Student: The target is the flowering-plant large ribosomal subunit protein uL14c: MIQSQTHLNVADNSGARELMCIRIIGTSNRRYAHIGDVIIAVIKEAVPNSPLERSEVIRAVIVRTSKELKRDNGMIIRYDDNAAVVIDQEGNPKGTRIFGAIARELRQLNFTKIVSLAPEVL

The starting design is an 89-residue minibinder: SVRKAKKVLLSWSRVANQSDDKEDVRAILRQLRKLVREFARRYRKSKRMKRIVKQTRKIIRLFVKFIRSDRGKYYKRLIRKEIRKLKRL

Here is the predicted structure of the unmutated complex.
Amino acid sequence: MIQSQTHLNVADNSGARELMCIRIIGTSNRRYAHIGDVIIAVIKEAVPNSPLERSEVIRAVIVRTSKELKRDNGMIIRYDDNAAVVIDQEGNPKGTRIFGAIARELRQLNFTKIVSLAPEVL
Amino acid sequence: SVRKAKKVLLSWSRVANQSDDKEDVRAILRQLRKLVREFARRYRKSKRMKRIVKQTRKIIRLFVKFIRSDRGKYYKRLIRKEIRKLKRL
Repeated sequence: MIQSQTHLNVADNSGARELMCIRIIGTSNRRYAHIGDVIIAVIKEAVPNSPLERSEVIRAVIVRTSKELKRDNGMIIRYDDNAAVVIDQEGNPKGTRIFGAIARELRQLNFTKIVSLAPEVL
Repeated sequence: SVRKAKKVLLSWSRVANQSDDKEDVRAILRQLRKLVREFARRYRKSKRMKRIVKQTRKIIRLFVKFIRSDRGKYYKRLIRKEIRKLKRL
């Protein structure tokens, strides 16, 4: 489950490699983040010479979770990790490529630019 | 480096100013205060860092006023102005 202090992989080429969740945007009482939630996160690891630095704080959207998801057709799906894509204030991805699969629910939640950059939508 | 430390302090200040929820701002400010103390200690000999720390503390004081006030739009404008000043240091 994704909550405060949860570490996440970065699924894009923004320059960040690992994040730690600080807060979930949208409700002050929510304890857990789900697919499509926007979080405030601190960069714990970044690629050398990247525009993003360790200890910087950014916004990110959850694109994979290791928590089981039950879909309307009764299928249960779970991803291999917890992952996020770094976004700006407008919700646009900062990177130009997305790595790995992302949840199809993101299309329904209007993250169309992110979905268009993803190699697989499951 | 002082340049990278400024970039870090800017990122935290900007994310705090993009947040309308006062509890989110409080959480961000707790971390921002810790970073200011750490950078002030680490770069204590830098005149540039002293200016950056002073400006960041001014921004923090404005965030405290934002949290305590019903005039959020007014304080957000003041904070944005002071963040621009921080960027130029």

Where do they meet?

Tutor: The binder's first two helices lie across the target's strands, where Ile40, Val42 and Val57 form a hydrophobic patch bordered by Arg23, Arg59 and the polar stretch from Glu53 to Glu56. All structures and binding outcomes here are computed predictions, not measurements.

Student: In the binder's first helix, Lys4 rests against target Glu53. Does Lys4Tyr improve predicted binding?

Tutor: No, it's roughly neutral, so Lys4 stays. Tyrosine keeps that contact and adds hydrogen bonds to target Ser55 and the Arg54 backbone, without evident benefit.

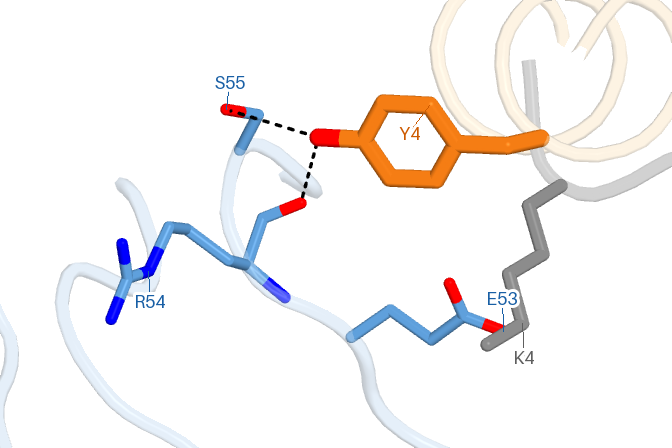
Lys4Tyr, with the old side chain gray, the new one orange, and target Glu53, Arg54 and Ser55 blue. Dashes in these pictures mark polar contacts in a single prediction; the text follows the consensus of the predictions, so the two can differ.

Student: Glu23, in the binder's second helix, grazes target Arg23. Does Glu23Asn show enhanced predicted affinity over the best design so far?

Tutor: No, comparable, and it isn't kept. Asparagine is just as peripheral.

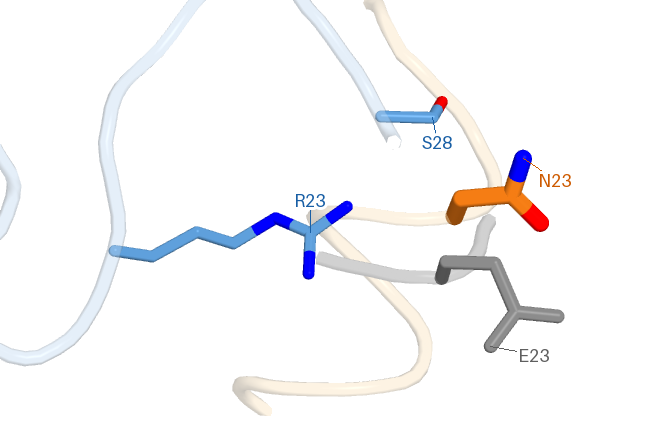
Glu23Asn near target Arg23 and Ser28.

Student: Binder Trp12 covers target Ile22, Val42 and Val57 and hydrogen-bonds to the Ser55 backbone. Does Trp12Met disrupt the modelled association?

Tutor: Yes, it does. The candidate can't be placed reliably, perhaps because flexible methionine fills that space less snugly.

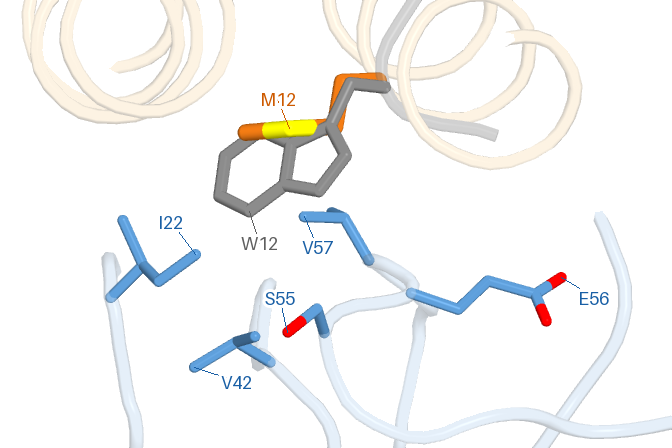
Trp12Met near target Ile22, Val42, Ser55 and Val57.

Student: Binder Lys7 touches target Glu53 and Glu56 and hydrogen-bonds to the Pro51 backbone. Binder Ser11 touches target Glu56 and bonds to the Val57 backbone. Do Lys7Asn and Ser11Met together strengthen or weaken the predicted complex?

Tutor: They weaken it, leaving no dependable arrangement. Losing the backbone bonds may matter, but neither substitution can be blamed alone.

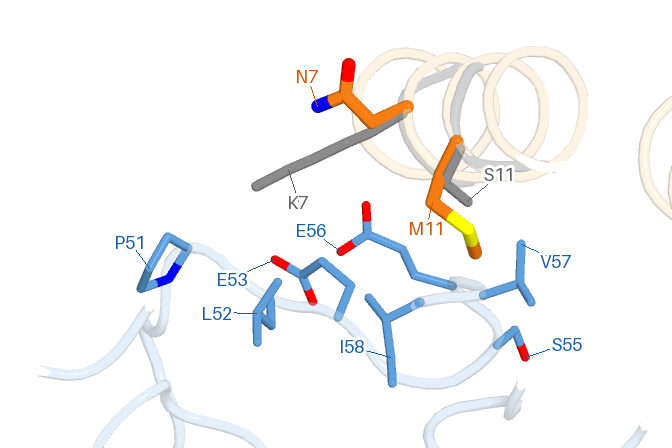
Lys7Asn and Ser11Met overlaid on the earlier pose, near target Pro51, Glu53, Glu56 and Val57.

Student: Does predicted binding survive Lys7Trp, which replaces that same lysine alone?

Tutor: No, it weakens, and the placement is uncertain. A positive charge probably suits the nearby target glutamates better than a bulky ring.

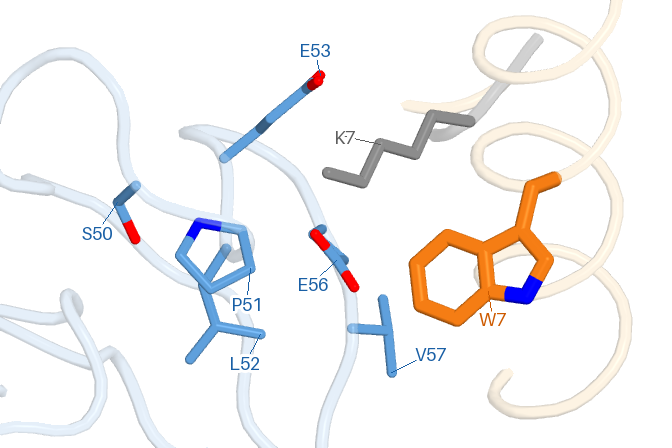
Lys7Trp near target Pro51, Glu53 and Glu56.

Student: Binder loop residue Ser19 skims target Ile40 and Arg59, while binder Asp24 forms a salt bridge with target Arg23. Do Ser19Glu and Asp24Thr improve predicted binding?

Tutor: Yes, greatly, and both carry forward. Glu19 forms a salt bridge with target Arg59. Thr24 hydrogen-bonds to target Arg23, which gains a bridge to binder Asp21. Pairing both arginines with acids plausibly explains the gain, though the two substitutions' shares are unknown.

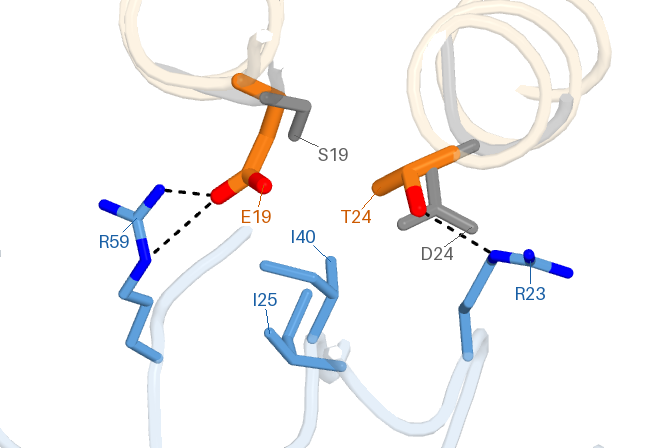
Ser19Glu and Asp24Thr near target Arg23, Ile40 and Arg59.

Student: Binder Gln18 hydrogen-bonds to target Arg59 and touches Gln89, and the new threonine holds target Arg23. Does a candidate with Gln18Arg and Thr24Phe show enhanced computed affinity?

Tutor: No, sharply diminished, with no trustworthy pose. Arginine may repel target Arg59, and phenylalanine lacks threonine's hydroxyl; either could be responsible.

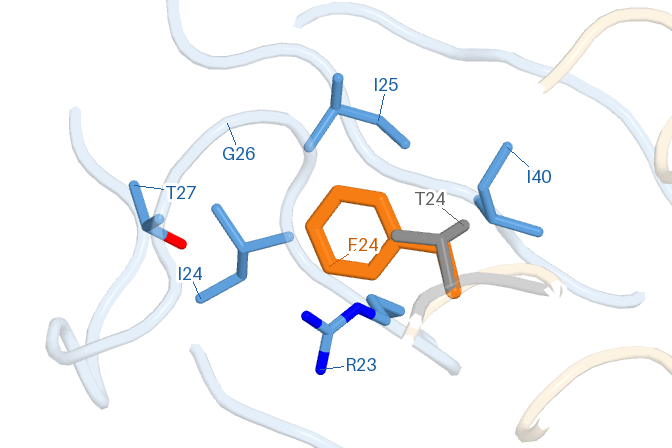
Thr24Phe overlaid on the earlier pose, near target Arg23, Ile25 and Ile40.

Student: Binder Val15 sits against target Ile40 and Val57. Does Val15Tyr disrupt the predicted association?

Tutor: Yes, severely, and no clear binding mode emerges. Tyrosine's hydroxyl may be hard to accommodate on this hydrophobic patch.

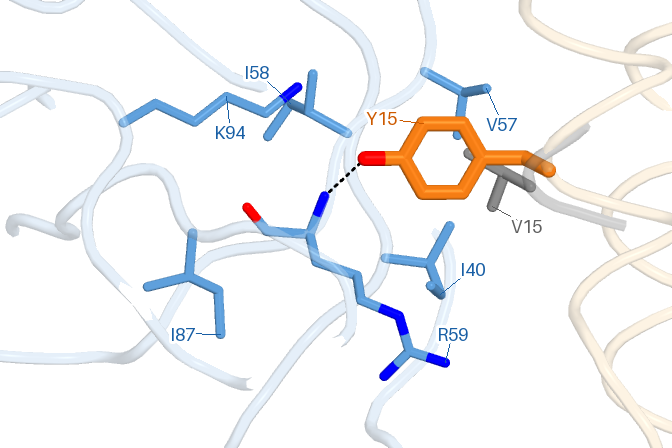
Val15Tyr near target Ile40, Val57 and Arg59.

Student: Binder Ser11 still meets target Glu56 and the Val57 backbone. Does Ser11Lys strengthen or weaken the modelled complex?

Tutor: It weakens it greatly. Lysine gains a salt bridge to target Glu56 but loses the backbone bond and approaches target Lys94. Binder Lys7 and Val15 also lose contacts, so repulsion and crowding probably outweigh the bridge.

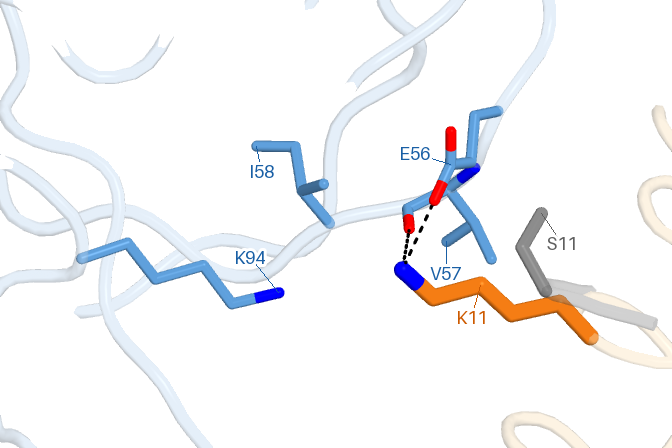
Ser11Lys near target Glu56, Val57 and Lys94.

Student: Binder Gln18 and Glu19 both engage target Arg59. Does predicted binding survive Gln18Asn with Glu19Leu intact?

Tutor: No, it falls steeply. Asparagine still reaches target Arg59 and Gln89, but leucine only brushes Ile25 and Arg59. Both of the binder loop's salt bridges vanish, a likely cause, although neither substitution is tested alone.

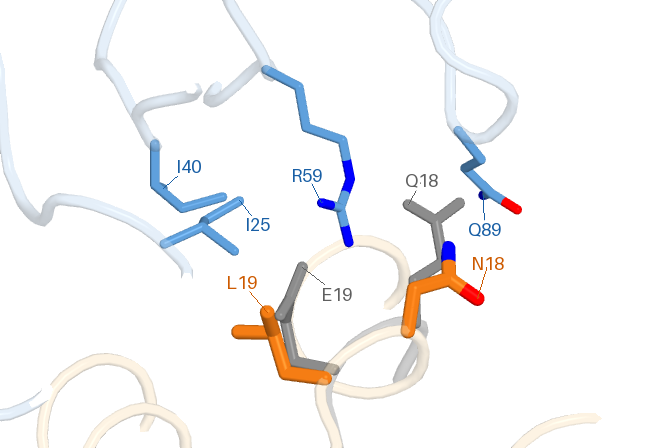
Gln18Asn and Glu19Leu near target Ile25, Arg59 and Gln89.

Student: Binder Trp12 now touches target Val42 and Val57 and bonds to the Ser55 backbone. Does Trp12Val improve predicted binding?

Tutor: Yes, and it joins the best design so far. Valine nestles against target Glu56 and Val57. Binder Lys7 gains a salt bridge to target Glu53, and binder Ser11 switches its hydrogen bond to target Glu56. A compact side chain may let the helix settle differently.

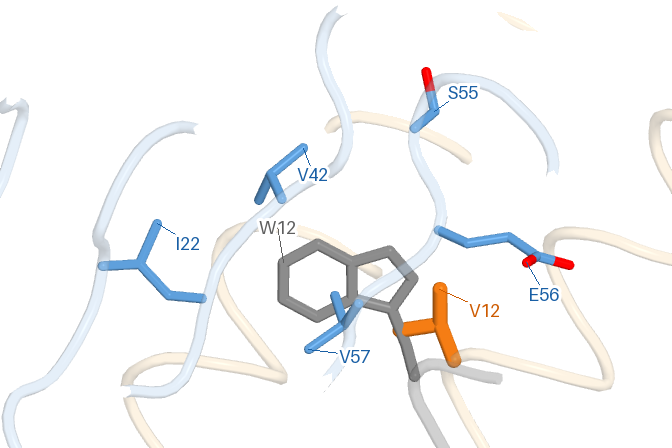
Trp12Val near target Val42, Ser55, Glu56 and Val57.

Student: With that valine against target Glu56 and Val57, does Val12Leu disrupt the computed association?

Tutor: Yes, badly, leaving the pose unresolved. Valine's branching near the backbone may fit where leucine and methionine don't. Size alone can't explain it, since tryptophan fares better than methionine.

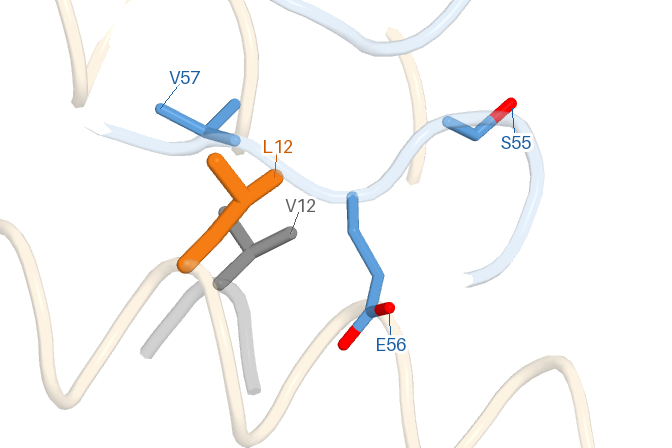
Val12Leu near target Ser55, Glu56 and Val57.

Student: Binder Val8 lies against target Ser55 and Glu56. Does Val8Arg strengthen or weaken the predicted complex?

Tutor: It weakens it markedly. Arginine pairs with target Glu53, while binder Lys7 loses that partner and binder Ser11 loses its hydrogen bond. The new bridge seems to displace a better network.

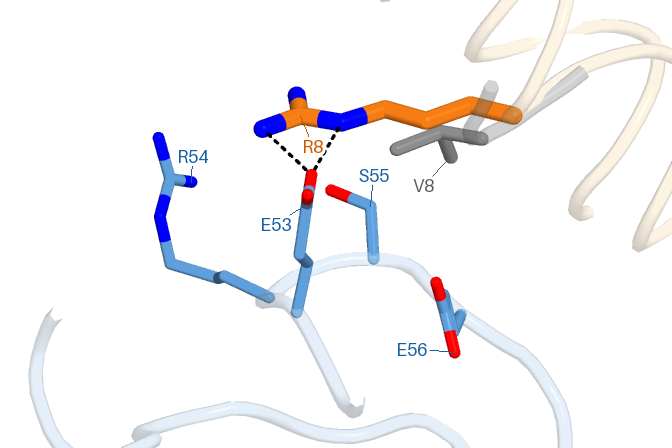
Val8Arg near target Glu53, Ser55 and Glu56.

Student: Leu35, in the binder's second helix, touches target Ser55. Does predicted binding survive Leu35Asn intact?

Tutor: Yes, and it improves, so Asn35 is kept. It hydrogen-bonds to the target's Ser55 backbone as binder Gln31 gives up that role. Binder Glu38 gains a salt bridge to target Arg54, though binder Arg42 brings a like charge close. A short amide apparently suits this polar edge.

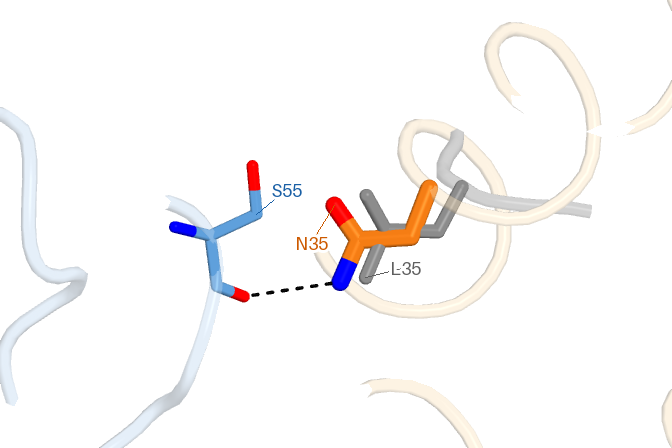
Leu35Asn beside target Ser55.

Student: Given asparagine's bond to that backbone, does Asn35Gln improve predicted binding?

Tutor: No, it makes it worse. Glutamine keeps the bond, but binder Val8, Ser11 and Ile28 each lose a contact. Its extra length may nudge the helices out of position.

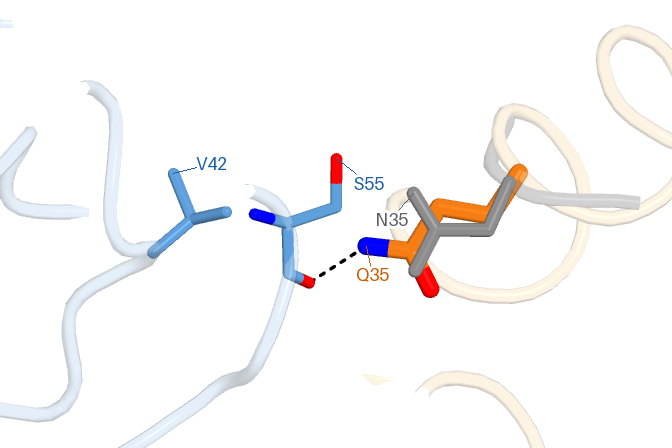
Asn35Gln near target Val42 and Ser55.

Student: Binder Val15 now touches only target Val57. Does Val15Phe show enhanced expected affinity over the best design so far?

Tutor: No, comparable, so valine stays. The ring also reaches target Ile40, Ile58 and Arg59, but binder Gln18 and Ile28 lose packing, apparently an even trade. This hints that tyrosine's problem is its hydroxyl, although the surrounding design differs.

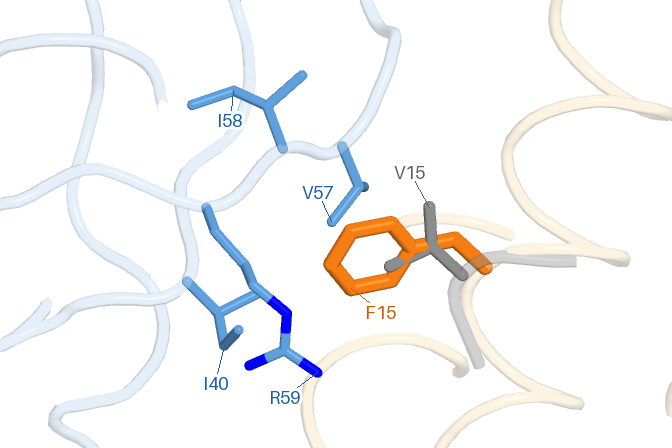
Val15Phe near target Ile40, Val57, Ile58 and Arg59.

Student: Binder Lys7 holds target Pro51 and Glu53, and binder Asn35 holds target Ser55. Do Lys7Val and Asn35Thr disrupt the modelled association?

Tutor: Yes, severely. Neither new residue keeps a consistent contact, the binder shifts, and its Glu38 loses the bridge to target Arg54. Both side chains may be too short, but their effects can't be separated.

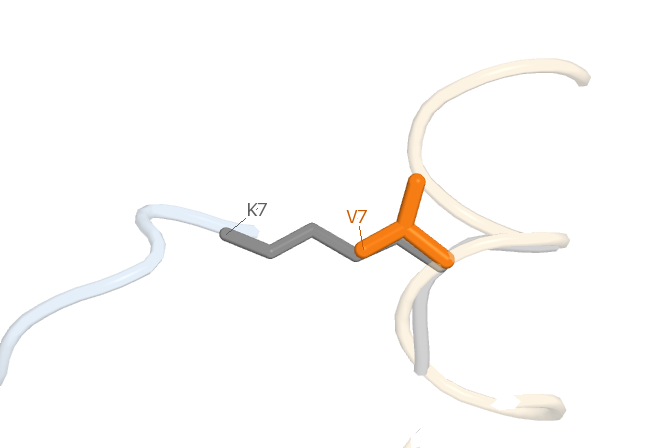
Lys7Val with the old binder overlaid on the new pose and no target residue near enough to draw.

Student: Which design is best overall?

Tutor: The one carrying Trp12Val, Ser19Glu, Asp24Thr and Leu35Asn, which has a confidently modelled interface and is predicted to bind far better than the start: SVRKAKKVLLSVSRVANQEDDKETVRAILRQLRKNVREFARRYRKSKRMKRIVKQTRKIIRLFVKFIRSDRGKYYKRLIRKEIRKLKRL

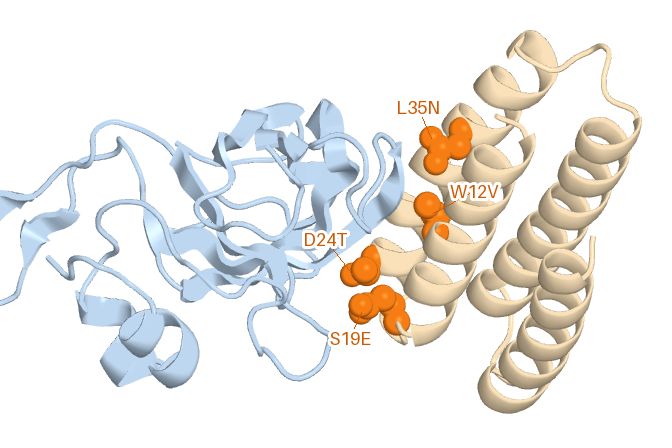
The final complex, with the target pale blue, the binder pale orange and the substituted side chains as orange spheres.

Student: What does this target want from a binder?

Tutor: The predictions favor compact side chains along the binder's first helix: Val8, Ser11, Val12 and Val15 against the target stretch from Glu53 to Val57. Binder Ile28 and Gln31 cover the hydrophobic patch from the second helix.

Around that core, they favor matched polar partners: binder Lys7 for target Glu53 and the Pro51 backbone, binder Glu19 for target Arg59, binder Asp21 and Thr24 for target Arg23, binder Asn35 for the target's Ser55 backbone, and binder Glu38 for target Arg54.

On the binder, they disfavor replacing Lys7, long positive side chains at 8 or 11, leucine or methionine at 12, tyrosine at 15 and a longer amide at 35. An added contact is worth little if it costs the neighbors theirs.